# Swapping residues in a nanobody against a Bacteroidota N-acetyltransferase

The target was an N-acetyltransferase from Bacteroidota, or possibly one domain of it.

Target sequence: MNSITYIPQDKDAFALEENGERIAEMIVDIKNGVLSVYHTGVLESAQGRGVGTSLIDAMVAHAREHQLKVFTFCPFVKRHFQRHAFEYADVWLKEE

Starting nanobody, numbered sequentially: QVQLVESGGGLVQPGGSLRLSCAASGFTSSINFVAWFRQAPGKEREGVSWLISKVDYKTYVDSVKDRFTISRHNANNTVYLQMNMLKPEDTAIYYCAAATEAGFLELPSSYKYWGQGTQVTVSS

Structure prediction before any mutation:
């Protein structure tokens, strides 16, 4: 069973698990109303299945639910937001 | 070409401290991911601590949390692992690893550059 969950422990992350194995992760930090995305990792065996985009969808849903703005250190997420800027205008905290 | 050299290992009594250094040389400006792994005799290599340098994100395996601290000194391209309250089970060869890009942060296969290792022995 595949699920994406926010794990707020010491590692603050969104993680996708498949058969009890973590196959993708997005490392974040949430403070002062800002969700900063540091890194997105996807197992090579899970690439090409839209897993990275699914993590973005879960993270954005979390940010919208909690009225957070998203700052994108992670190049994968930054490029995705750039290509879909209208869709993410409500959450994307752009930096100079 | 990046080269990593670990130092600071040795023999220490239980409860003691050691500071490991990982000095990077060569074309190091693109290195953003640094990690420490260790391998005890007869065991598989395991992760100890991980650093995403650009954002100063740090994490640790549970067994060393609150005892070990990873840090980076940009001026000399050196990453340190401060190891306090050492236990016999911390005995291992410690390896520094680095990457410009990483898949899974915690996996050894995510790291392109490796040092030769430094021995840490915790024994009375």
């Amino acid at each position: 069973m595949n699920s994406i969950t926010y794990i707020p422990q010491d590692k603050d992350a969104f993680a996708l698990e498949e058969n009890g194995e973590r196959i993708a992760e997005m490392i974040v930090d949430i403070k002062n109303g800002v969700l900063s995305v540091y890194h997105t990792g996807v197992l090579e065996s899970a690439q090409g299945r839209g897993v990275g985009t699914s993590l973005i969808d879960a993270m954005v849903a979390h940010a919208r639910e909690h009225q957070l703005k998203v700052f994108t250190f992670c190049p994968f997420v930054k490029r995705h937001f750039q290509r879909h800027a209208f869709e993410y205008a409500d959450v994307w905290l752009k930096e100079e | 070409q990046v080269q990593l050299v670990e130092s600071g290992g040795g023999l220490v009594q239980p409860g003691g401290s050691l500071r490991l250094s990982c000095a990077a040389s060569g074309f190091t400006s693109s290195i953003n991911f640094v990690a420490w792994f260790r391998q005890a005799p007869g065991k598989e290599r395991e992760g100890v601590s991980w650093l995403i340098s650009k954002v100063d994100y740090k994490t640790y395996v549970d067994s060393v949390k609150d005892r070990f601290t990873i840090s980076r000194h940009n001026a000399n391209n050196t990453v340190y692992l401060q190891m306090n309250m050492l236990k016999p089970e911390d005995t291992a060869i410690y390896y520094c690893a680095a990457a410009t890009e990483a898949g899974f942060l915690e996996l050894p296969s995510s790291y392109k550059y490796w040092g030769q290792g430094t021995q840490v022995t915790v024994s009375s």

All structures here were predicted, and every verdict on binding was computed from them rather than measured.

## I31V

The first swap shortened binder I31, a CDR1 residue with no consistent target contact. Following I31V, the complex showed unchanged predicted binding, so the starting design remained the current lead. Valine made no lasting contact either, which probably explains the indifference.

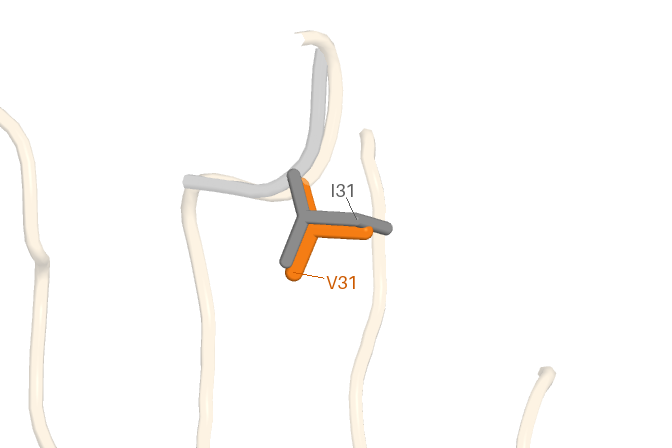
I31V, with the old side chain in gray and the new in orange; target residues, blue in close-ups, are too distant to appear here. Dashes in these pictures mark polar contacts in a single prediction; the discussion ignores those that don't recur across predictions.

## Y57W

Binder Y57 in CDR2 rested against target I27 and Y38. With tryptophan there, the modelled hold on the target was tighter, and this variant became the current lead. W57 kept both partners and reached target K11, while binder L105 gained packing against target H39. The larger ring may have covered more of this largely hydrophobic patch.

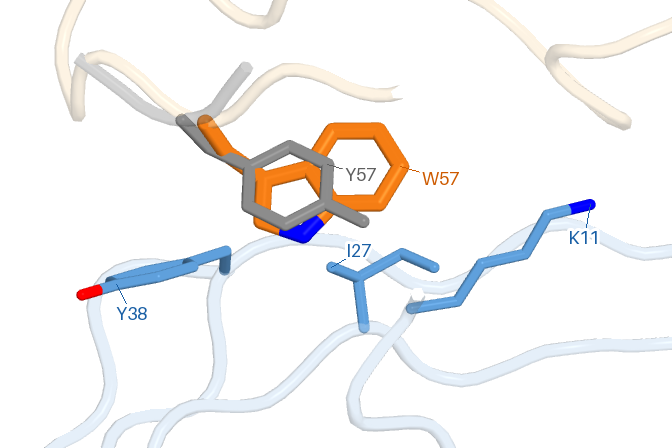
Y57W beside target K11, I27 and Y38.

## I52V, T59R and E106P

In CDR2, binder I52 lay against target H39, and binder T59 grazed target D10 and K11. In CDR3, binder E106 formed a salt bridge with target K11 but sat near the similarly charged target E25. Together, the swaps were predicted to make a far looser binder than the current lead, and were dropped.

No reliable pose emerged. Proline removed the acid that paired with target K11 and may have distorted the loop, while arginine added positive charge near that lysine, but no single swap can be blamed.

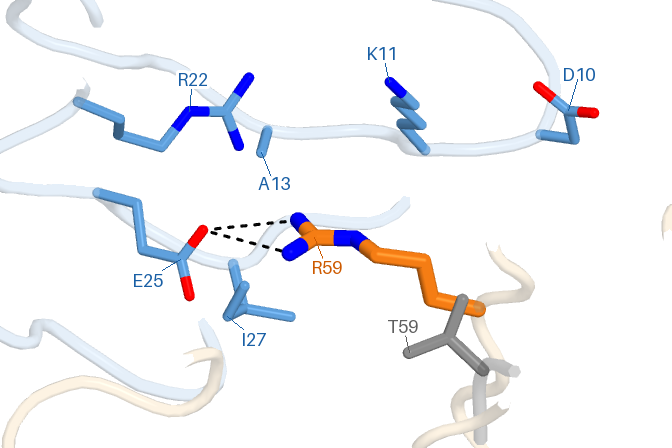
T59R with target D10, K11, A13, R22, E25 and I27.

## F104L

Binder F104 in CDR3 sat against target R22, A24, E25 and L43. The computed binding call for F104L was a large gain, and the swap was carried forward. Leucine retained those contacts and added target I23, and binder E106 was no longer close to target E25. A smaller, branched hydrophobe probably fitted this strand surface better and may have let the loop ease that repulsion.

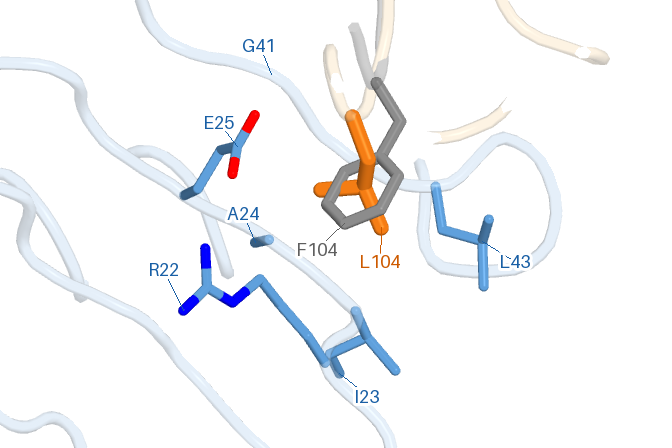
F104L among target R22, I23, A24, E25, G41 and L43.

## L107S

Binder L107 in CDR3 only brushed target L43. Following L107S, predicted binding was about the same, and the current lead stayed. Serine had no regular partner. Binder T59 and E106 gained packing against target K11, while binder L104 lost target I23 and binder L105 lost target H39. These shifts may have cancelled out or simply mattered little.

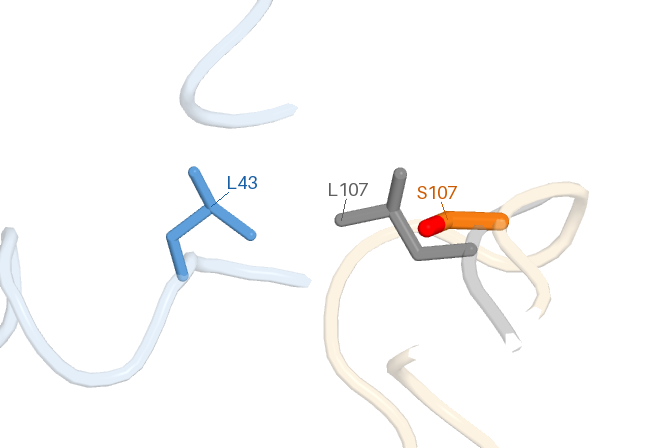
L107S near target L43.

## K54S

Binder K54 in CDR2 had no persistent contact with the target. Changing it to serine left the modelled hold neither tighter nor looser, so lysine was retained. S54 also stayed clear of the target, suggesting that the charge here contributed little.

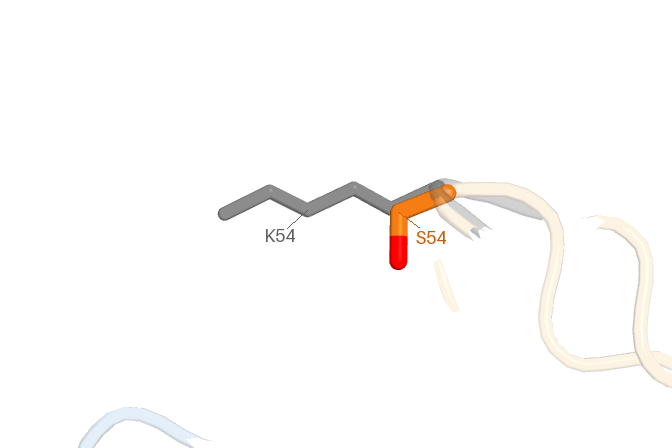
K54S, with no target residue near enough to show.

## E101R, A102T and K112D

Of these binder CDR3 residues, only A102 reached the target, lightly touching its H39 and G41. The combination was predicted to bind far more loosely than the current lead and was discarded. The variant could not be placed on the target with confidence. Threonine's branched side chain might have crowded a close approach, although this variant alone could not separate that from the charge reversals.

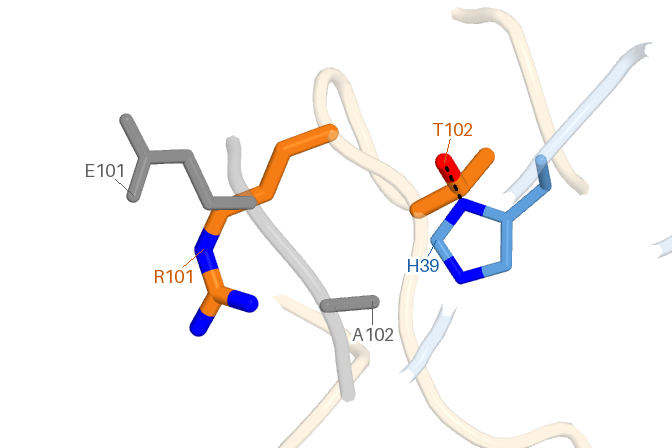
A102T and E101R with target H39.

## T59E

Binder T59 in CDR2 skimmed target D10 and K11. The computed call for T59E was no change, and threonine stayed. Glutamate made only glancing contact with target K11 and formed no salt bridge, so a nearby opposite charge was apparently not enough to help.

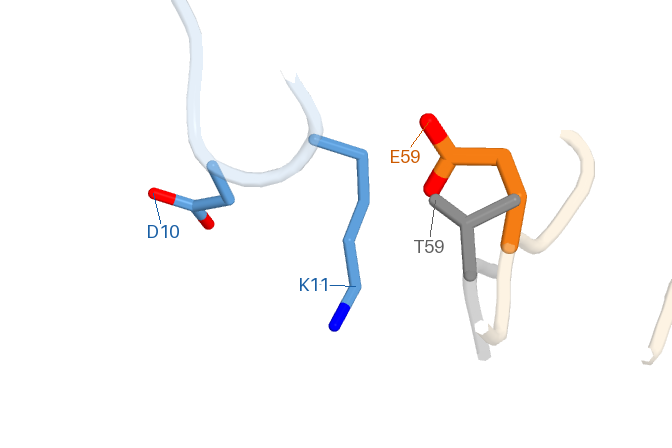
T59E beside target D10 and K11.

## L104Y

Binder L104 nestled against target R22, I23, A24, E25 and L43. Following L104Y, the complex showed greatly impaired predicted binding, and leucine was kept.

Tyrosine lost target I23 but hydrogen-bonded to the backbone of target R22, and binder L107 gained packing against target L43. Since phenylalanine had also fared much worse than leucine, the site probably accommodated a rigid ring poorly, and the new hydrogen bond did not make up for it.

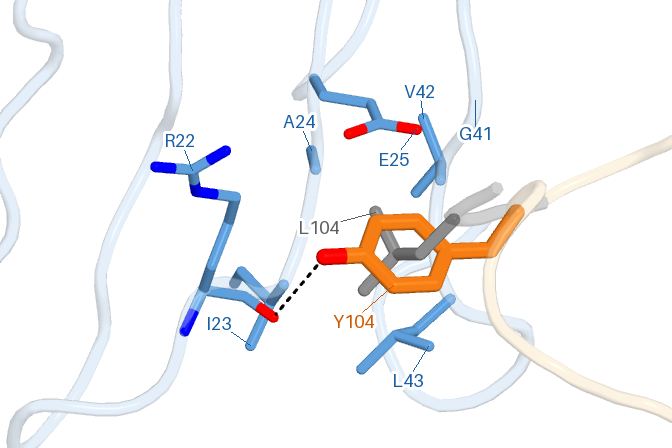
L104Y among target R22, I23, A24, E25, G41, V42 and L43.

## G103L

Binder G103 in CDR3 hydrogen-bonded through its backbone to target H39. With leucine in its place, the predicted hold was looser, and the swap was dropped. The bond survived and leucine added packing against target E44, so the contacts do not explain the loss. Glycine may have allowed a backbone shape that other residues adopt less easily.

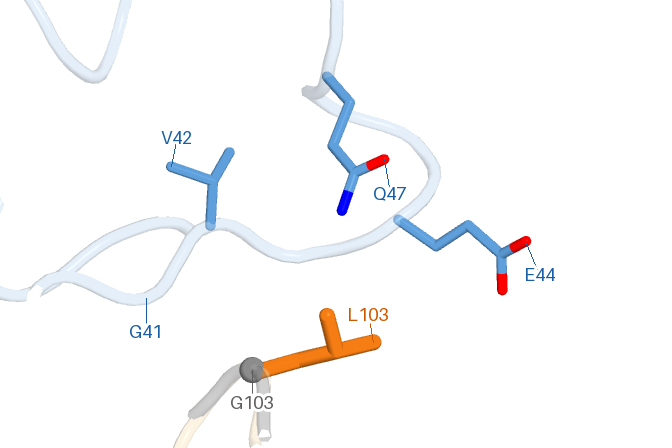
G103L with target G41, V42, E44 and Q47.

## W57Y, E101R and K112D

In the current lead, binder W57 leaned on target I27 and Y38, while binder E101 and K112 had no stable partners. These swaps were predicted to make the binder neither tighter nor looser, and were not adopted.

Tyrosine kept the same packing, the reversed charges stayed out of contact, and binder L105 lost its packing against target H39. Tolerance of the charge reversals here points toward A102T as the trouble in the earlier combination. Tryptophan's advantage may have faded after F104L or been offset by the other swaps.

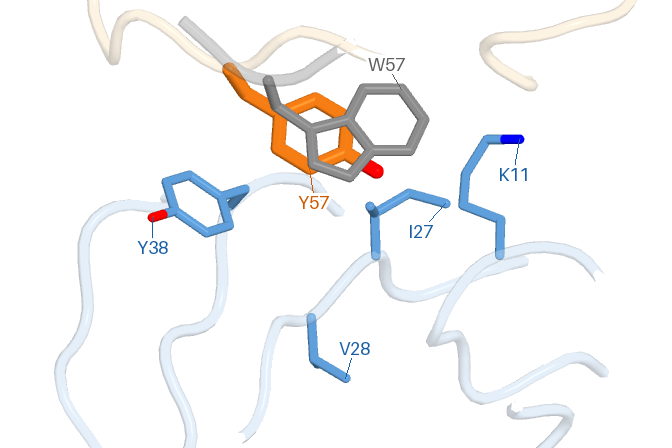
W57Y beside target K11, I27, V28 and Y38.

## S53L, V55I and W57Y

These swaps all fell in CDR2. Binder S53 made no consistent contact, binder V55 lay against target Y38 and F73, and binder W57 met target I27 and Y38. The computed binding call was a gain, and this variant became the current lead.

L53 remained out of contact, and I55 and Y57 kept their predecessors' partners. Binder L104 lost packing against target I23, as did binder L105 against target H39. Isoleucine's extra carbon may have filled the space beside the target's aromatic rings better, but no variant isolated it, and an indirect effect of S53L is also possible.

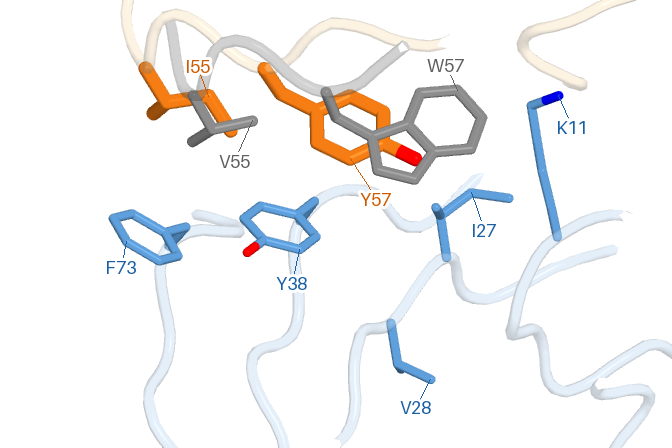
W57Y and V55I with target K11, I27, V28, Y38 and F73.

## L104S

Binder L104 now contacted target R22, A24, E25 and L43. Following L104S, predicted binding fell sharply, and the current lead stood. There was no trustworthy pose from which to read new contacts. Serine was probably too small and polar for this patch, which, given the aromatic results, seemed to prefer a medium-sized aliphatic side chain.

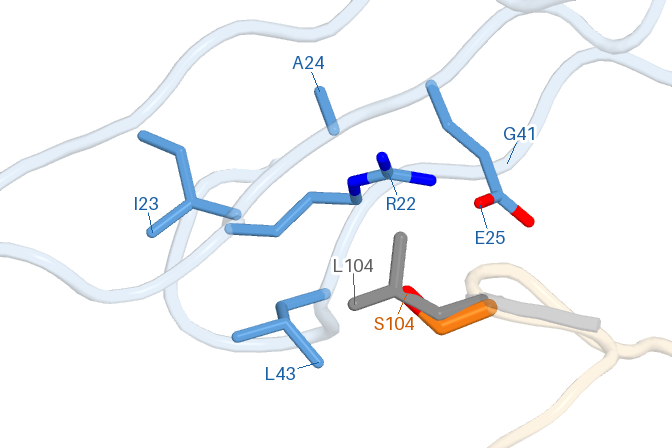
L104S laid onto the earlier design's pose, with target R22, I23, A24, E25, G41 and L43.

## Y57N

Binder Y57 again covered target I27 and Y38. Changing it to asparagine made the modelled hold much looser, so tyrosine stayed. N57 reached only target Y38, and binder I52 lost target H39. Binder A102 gained a backbone hydrogen bond to that histidine, and binder L104 and L105 regained target I23 and H39, respectively. Those additions apparently could not replace a broad ring over target I27.

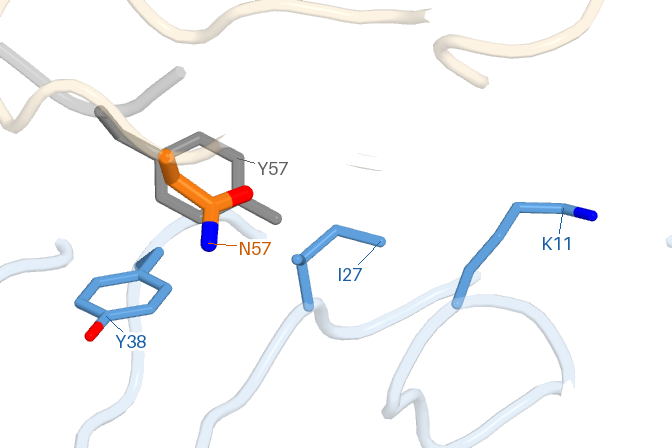
Y57N beside target K11, I27 and Y38.

## Y57R

This swap replaced the same binder tyrosine, lying against target I27 and Y38, with arginine. Y57R was predicted to make a far looser binder than the current lead and was set aside.

Arginine instead lay against target K11 and D12 and hydrogen-bonded to the backbone of target D12 and V28. Binder I52 shifted from target H39 to I27, binder I55 lost target F73, and binder framework residue K65 formed a salt bridge with target D10. Polar contacts were probably a poor trade for the aromatic packing.

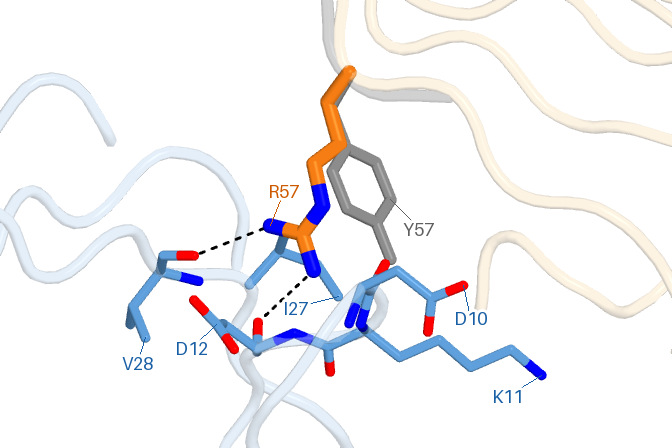
Y57R, with the old binder laid onto the new pose, near target D10, K11, D12, I27 and V28.

## G103R

Binder G103 still made its backbone hydrogen bond to target H39. The computed call for G103R was a loss, and glycine was retained.

Arginine exchanged that bond for one between its backbone and that of target V42, and rested against target V42 and L43. Binder A102 took up a backbone bond to target H39, and binder D62 came against target D10. As with leucine, extra packing accompanied a poorer result, suggesting that the loop depended on glycine's small size or flexibility.

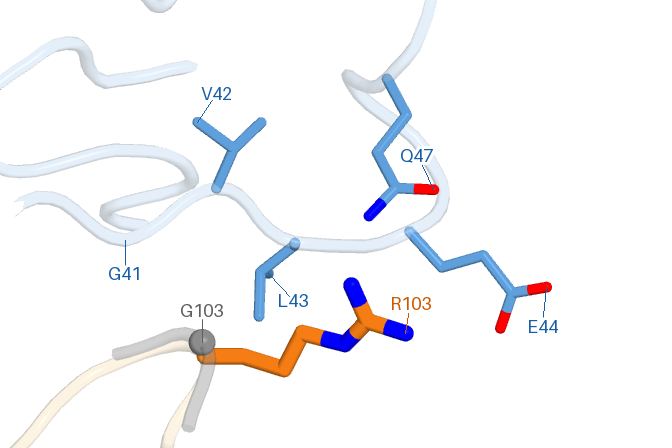
G103R with target G41, V42, L43, E44 and Q47.

## The final design: S53L, V55I and F104L

The best design overall carried S53L, V55I and F104L, with position 57 back at tyrosine. It was predicted to bind far better than the start, and its interface was modelled with confidence.

Final sequence: QVQLVESGGGLVQPGGSLRLSCAASGFTSSINFVAWFRQAPGKEREGVSWLILKIDYKTYVDSVKDRFTISRHNANNTVYLQMNMLKPEDTAIYYCAAATEAGLLELPSSYKYWGQGTQVTVSS

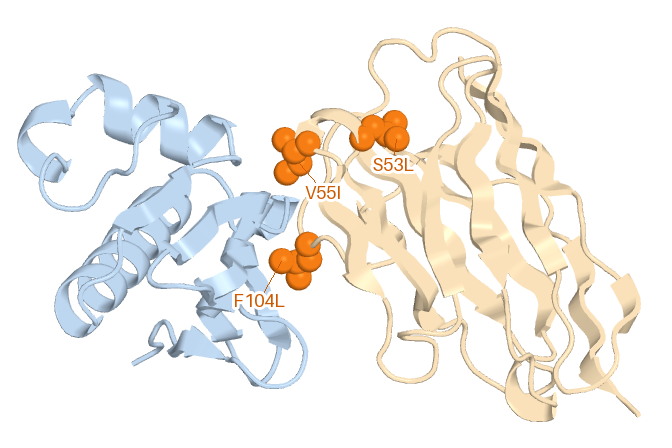
The final complex, with the target in pale blue, the binder in pale orange and the side chains changed by S53L, V55I and F104L as orange spheres.

## What this target wants from a binder

In CDR3, the predictions favored leucine at binder position 104, against target R22, A24, E25 and L43. They also favored glycine at 103, whose backbone bonded to target H39. Alongside these, the backbone of binder L105 bonded to target E25, and binder E106 supplied an acid for target K11.

In CDR2, they favored tyrosine or tryptophan at binder position 57, over target I27 and Y38. The best design also placed a branched hydrophobe at 55 against target Y38 and F73, binder F33 and I52 against target H39, and binder W50 and T59 against target K11.

The predictions argued against aromatic or small polar residues at binder position 104, bulky side chains at 103, and nonaromatic polar residues at 57. They also disfavored I52V, T59R and E106P together and, less certainly, A102T. The single swaps at peripheral positions 31, 54, 59 and 107 made little difference. Overall, they seemed to favor a close hydrophobic fit over added polar contacts.